Single substitutions in a minibinder against an HMA domain-containing protein

The target was an HMA domain-containing protein from a marine metagenome: MNQILYVFLLFSIAGCGIPETFLGSSNPNIYTEKIDLPTVQCSACQQTITEGLKELEGVQTTYVNLNEEKVLVKYDKTRITLGDLKQTIGKLGYQAGDAPADEEAYNNLPGCCKLPEDR

The starting design was a 64-residue helical minibinder: SSSEEEEDELMIRTFEAATEMMAAMGRTDDQEIQKVVDEAMKTIKATGAEGQIREIVLRIILAQ

The predicted pose of the binder on its target:
Amino acid sequence: MNQILYVFLLFSIAGCGIPETFLGSSNPNIYTEKIDLPTVQCSACQQTITEGLKELEGVQTTYVNLNEEKVLVKYDKTRITLGDLKQTIGKLGYQAGDAPADEEAYNNLPGCCKLPEDR
Amino acid sequence: SSSEEEEDELMIRTFEAATEMMAAMGRTDDQEIQKVVDEAMKTIKATGAEGQIREIVLRIILAQ
């Protein structure tokens, strides 16, 4: 058994070498995108956007950076599009890049999530 | 720009590592995780050690 395993490992790395950690390789269709969130104000906004995007099929990772007013989204581009991500954020009441927020959703946000002129 | 995209990739990888490691310790507070990410990003940028994200993140978590 050890000799057979040793031969397989040599065979596997003789050409180019594939590390044993390569078994967890990423899907080549996974893309990371930055979406500007110019109206995000507080941690409640962060939580709402994070939870809303995590529910979408094809979204792997969501990181809302309040200080830079953006979200980084790691997603499968064969399952969901950038436009779908922006539309979802808009339905939550937040502007997403140049995509407008849904007016009703924005009006229903907590006060800390609205622009100062609207509070 | 390509440098902003590289930073965005680095930031999300750092966040993934911090979230995974802290969750394994039962630490899921978003503000706590963001603090670890912020500190890790400062260290990576100062040292250029982009290949050591997990080591840097773990070190920061254990120092807290």

The site centred on the target's β-strands, where Thr32, Thr61, Tyr63 and Leu72 offered a packing surface, mainly to the binder's first helix. The target's Lys70 and Lys74 formed salt bridges with binder Asp8 and Glu16, respectively. All structures and binding effects described here were computed, not measured. Each candidate carried one substitution in the current lead, the best binder up to that point.

(1) Histidine was introduced in place of Phe15, a first-helix residue that lay against the target's Thr61 and Tyr63. Predicted binding was reduced. Histidine kept both contacts and added a hydrogen bond to the backbone of target Thr62, but the binder shifted and its Asp8 exchanged target Lys70 for Lys34. The smaller, more polar ring probably suited this surface less well.

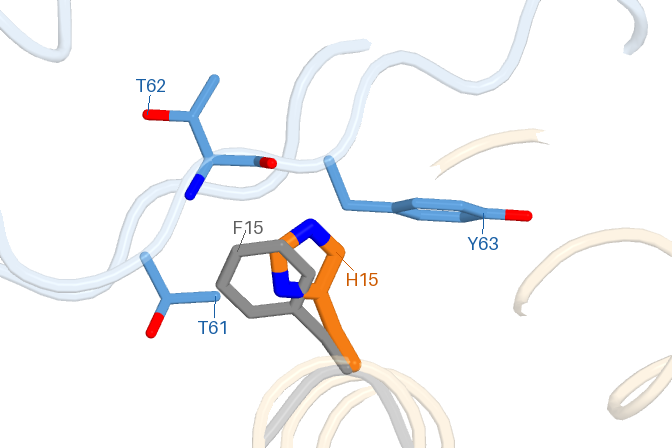
Histidine (orange) in place of Phe15 (gray), with target Thr61, Thr62 and Tyr63 (blue) and the old binder overlaid on the new pose. Throughout, dashed lines are the polar contacts of just the one model drawn; the text follows the consensus of the predictions, so the two can differ.

(2) This candidate carried asparagine in place of Val37, which rested on target Tyr63 from the second helix. It was predicted to bind more weakly. The pose moved and asparagine only grazed the tyrosine, suggesting that the ring preferred a nonpolar partner here.

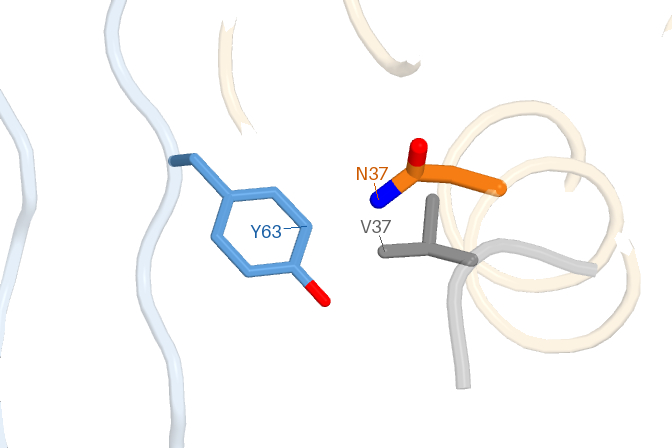
Asparagine in place of Val37, with target Tyr63.

(3) Lysine was tried in place of Gln52, a loop residue with no persistent target contact. Predicted binding was essentially unchanged, and the lead was retained. Lysine found no stable partner either, which probably explained the neutral result.

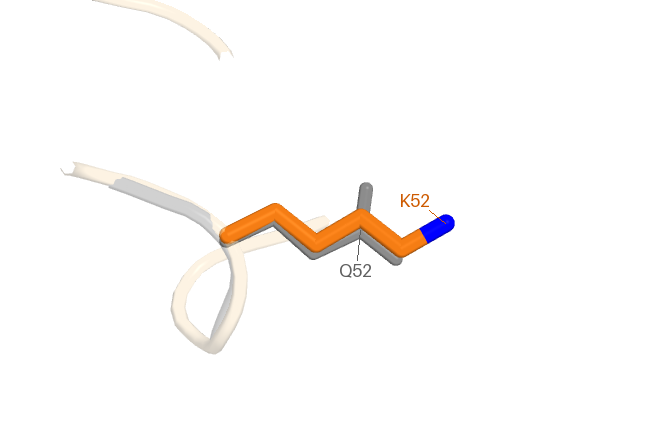
Lysine in place of Gln52, binders overlaid, with no target residue close enough to draw.

(4) Leucine stood in place of Phe15, whose ring contacted target Thr61 and Tyr63. The substitution was predicted to be deleterious. The binder could not be positioned reliably, so no specific contact could be held responsible.

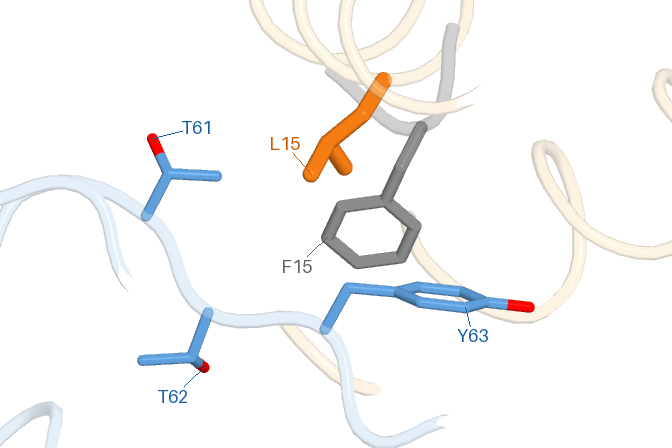
Leucine in place of Phe15, with target Thr61, Thr62 and Tyr63.

(5) The first helix received glutamine in place of Met25, which had no lasting contact with the target. Predicted binding was improved, and this candidate became the current lead. Glutamine likewise lacked a regular partner, although binder Gln34 gained a hydrogen bond to target Asn65. Any benefit was therefore probably indirect.

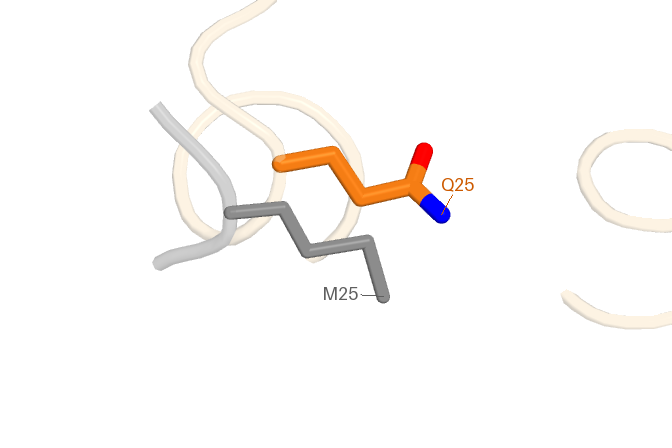
Glutamine in place of Met25, with no target residue close enough to draw.

(6) Leucine in place of Phe15, the neighbour of target Thr61 and Tyr63, was examined in the Gln25 background. The candidate was predicted to bind much more weakly. Leucine reached Thr61 but not Tyr63, and binder Glu9 lost its hydrogen bond to target Thr32; new salt bridges elsewhere did not compensate. Together with the histidine result, this suggested a need for a large, nonpolar aromatic ring.

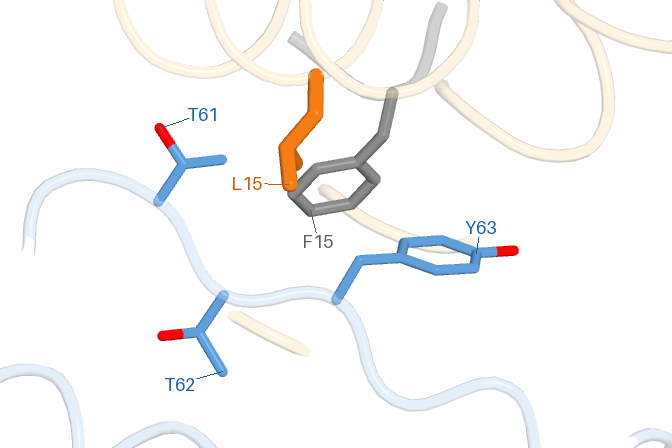
Leucine in place of Phe15, with target Thr61, Thr62 and Tyr63.

(7) Lysine was put in place of Gln31, a second-helix residue lying against target Ser43. Predicted binding was reduced. Lysine scarcely reached the serine, and its positive charge may also have been unwelcome near a site bearing several lysines.

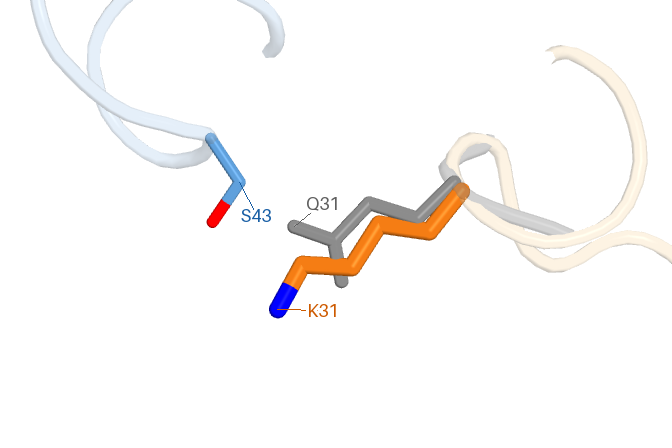
Lysine in place of Gln31, binders overlaid, with target Ser43.

(8) A loop received aspartate in place of Gly51, which made no consistent target contact. Predicted binding was greatly improved, and the substitution was carried forward with Gln25. Aspartate formed no stable contact itself, but the pose shifted. Binder Glu4 moved its salt bridge from target Lys34 to Lys70 and binder Glu7 settled against target Glu68, while binder Asp8 left target Leu72 and binder Glu9 lost its hydrogen bond to target Thr32. Replacing a flexible glycine may have constrained the loop, but these mixed changes did not explain the size of the gain.

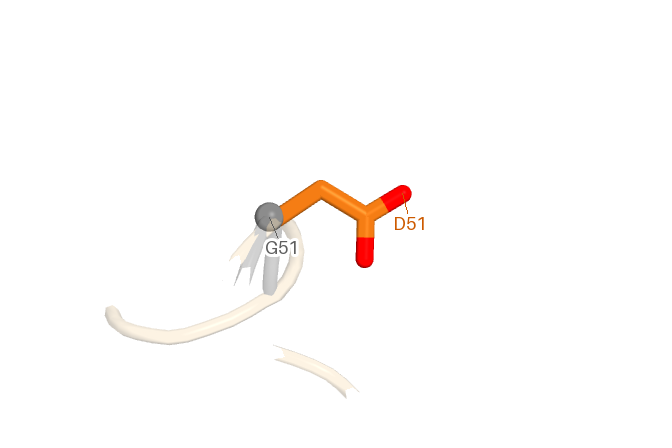
Aspartate in place of Gly51, binders overlaid, with no target residue close enough to draw.

(9) Serine was introduced in place of Gln34 in the second helix. The glutamine had touched target Gln46 and Tyr63, hydrogen bonding to the former and to the backbone of target Val64. The candidate was predicted to bind more tightly and became the current lead. Serine kept only the Tyr63 contact, while binder Leu58 gained one with target Pro19. A smaller side chain perhaps let the binder seat better, outweighing the lost hydrogen bonds.

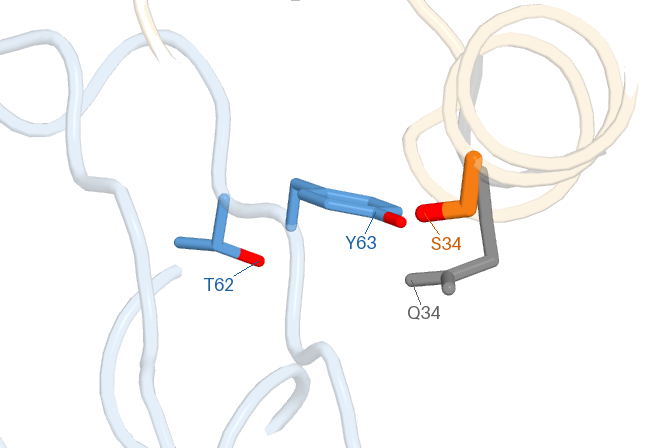
Serine in place of Gln34, binders overlaid, with target Thr62 and Tyr63.

(10) Threonine was tried in place of Glu20, a first-helix residue that met Gly24 in a target loop and hydrogen bonded to its backbone. Predicted binding was sharply reduced. In a shifted pose, threonine merely brushed target Lys74, binder Met21 lost target Ile18 and Phe22, and binder Ala24 also lost Phe22. The longer glutamate had probably held that loop against the helix.

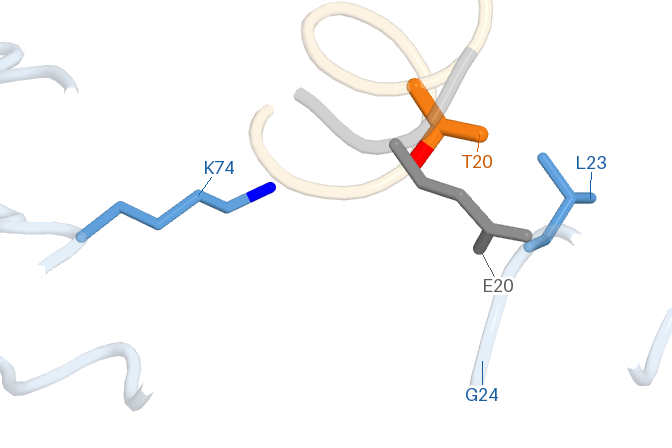
Threonine in place of Glu20, with target Leu23, Gly24 and Lys74.

(11) The second helix received glutamate in place of Asp30. The aspartate had contacted target Thr50 and Thr61, formed a salt bridge with target Lys54, and hydrogen bonded to both side chain and backbone of target Thr62. The substitution was predicted to be deleterious. Glutamate preserved the hydrogen bonds but lost the salt bridge and the Thr50 contact, and binder Glu20 and Met21 lost interactions with the target loop. One extra methylene apparently misplaced the charge.

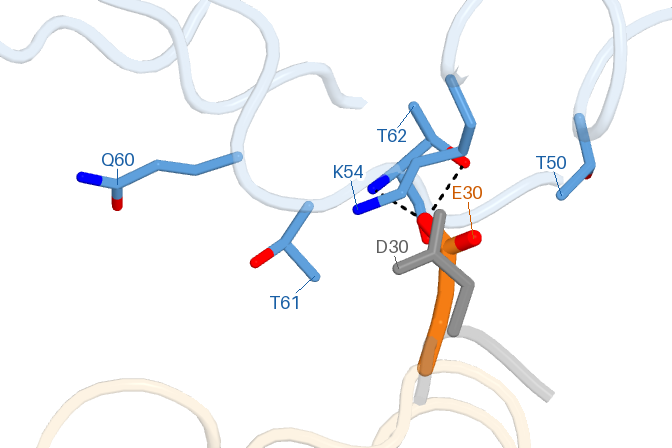
Glutamate in place of Asp30, with target Thr50, Lys54, Gln60, Thr61 and Thr62.

(12) This candidate had phenylalanine in place of Asp30, the polar partner of target Lys54 and Thr62. It was predicted to bind far more weakly. The ring lay instead against target Gln46 and Tyr63, the pose shifted, and binder Glu4 and Asp8 each lost a salt bridge. A bulky, uncharged group presumably could not take over the carboxylate's anchoring role.

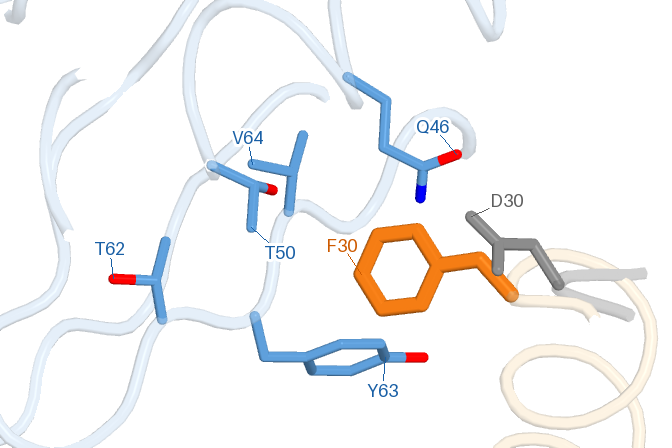
Phenylalanine in place of Asp30, binders overlaid, with target Gln46, Thr50, Thr62, Tyr63 and Val64.

(13) Arginine stood in place of Asp8, which formed salt bridges from the first helix to target Lys34 and Lys70. Predicted binding was greatly reduced. Arginine still touched Lys34, but both bridges disappeared, as did that between binder Glu4 and Lys70. Reversing the charge beside two lysines was the likely cause.

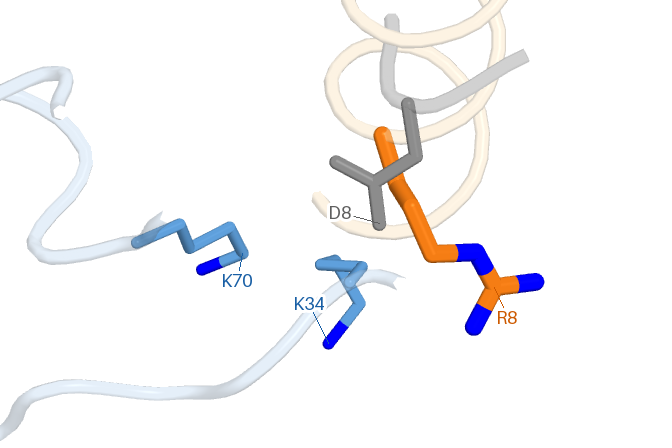
Arginine in place of Asp8, with target Lys34 and Lys70.

(14) Leucine was put in place of Asp30, which engaged target Thr50, Lys54, Thr61 and Thr62. The candidate was predicted to bind more weakly. It adopted a different pose, with leucine against target Gln46, Gln47 and Thr50. This packing seemingly could not make up for the missing polar bonds.

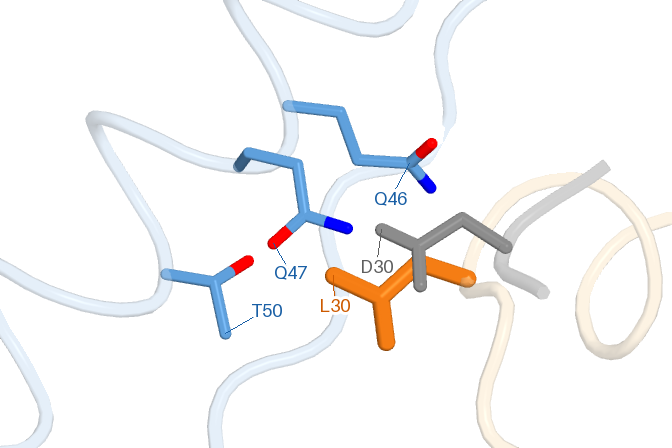
Leucine in place of Asp30, binders overlaid, with target Gln46, Gln47 and Thr50.

(15) The second helix carried leucine in place of Ile33, which sat against target Thr61. Predicted binding was reduced. Leucine made only marginal contact with target Thr61 and Thr62, the pose moved, and binder Glu20 and Met21 lost interactions with the target loop. Since the two residues are isomers, the position of the branch probably mattered.

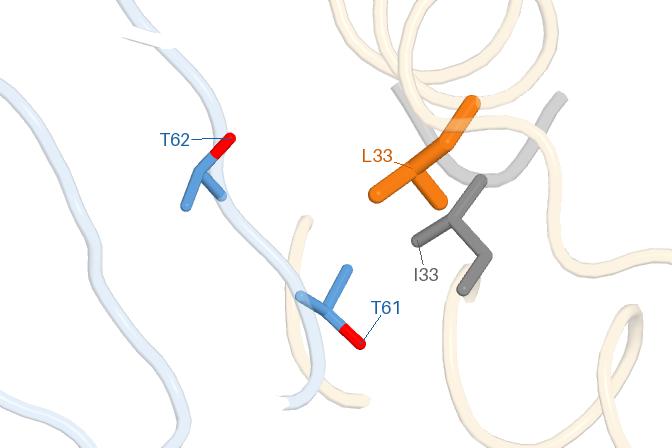
Leucine in place of Ile33, with target Thr61 and Thr62.

(16) Serine was introduced in place of Asp30, the residue bonded to target Lys54 and Thr62. This was predicted to be strongly deleterious. The binder shifted, serine only skimmed target Gln46, and binder Glu4 lost its salt bridge to target Lys70. All four replacements at this position had lost the Lys54 salt bridge, suggesting that both the charge and the length of aspartate were needed.

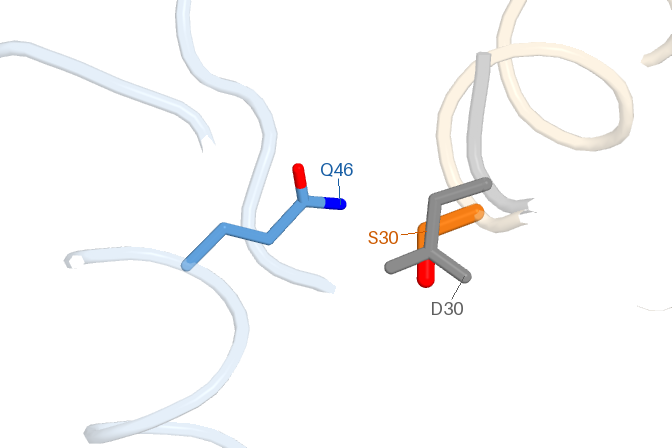
Serine in place of Asp30, binders overlaid, with target Gln46.

The best design was candidate 9, which combined Gln25, Ser34 and Asp51 and was predicted to bind much more tightly than the starting design: SSSEEEEDELMIRTFEAATEMMAAQGRTDDQEISKVVDEAMKTIKATGAEDQIREIVLRIILAQ

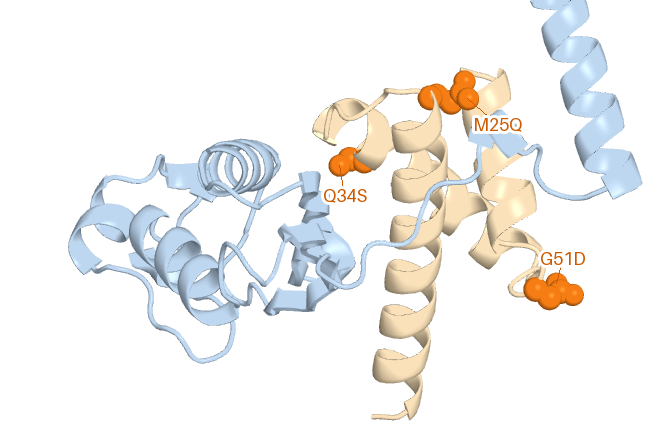
The final complex, with the target pale blue, the binder pale orange and side chains differing from the start as orange spheres.

In this confidently modelled interface, the predictions favored a nonpolar centre flanked by acidic side chains. Binder Met11, Ile12, Phe15, Ile33 and Val37 covered the target's Thr61, Tyr63 and Leu72, with phenylalanine preferred at position 15 and β-branched hydrophobic residues at 33 and 37. Around them, binder Glu4, Asp8, Glu16 and Asp30 paired with target lysines, and position 30 favored aspartate specifically. Binder Glu20 reached the backbone of the target loop, whose Ile18 and Phe22 met binder Met21 and Leu58.

The predictions also favored a small serine at position 34, glutamine at 25 and aspartate at 51. The last two had no direct contact when introduced, although Gln25 ultimately touched target Phe22 and hydrogen bonded to the backbone of target Thr21. They disfavored positive charge at positions 8 and 31, a smaller side chain at 15 or 20, a polar amide at 37, and even conservative changes of shape at 30 and 33.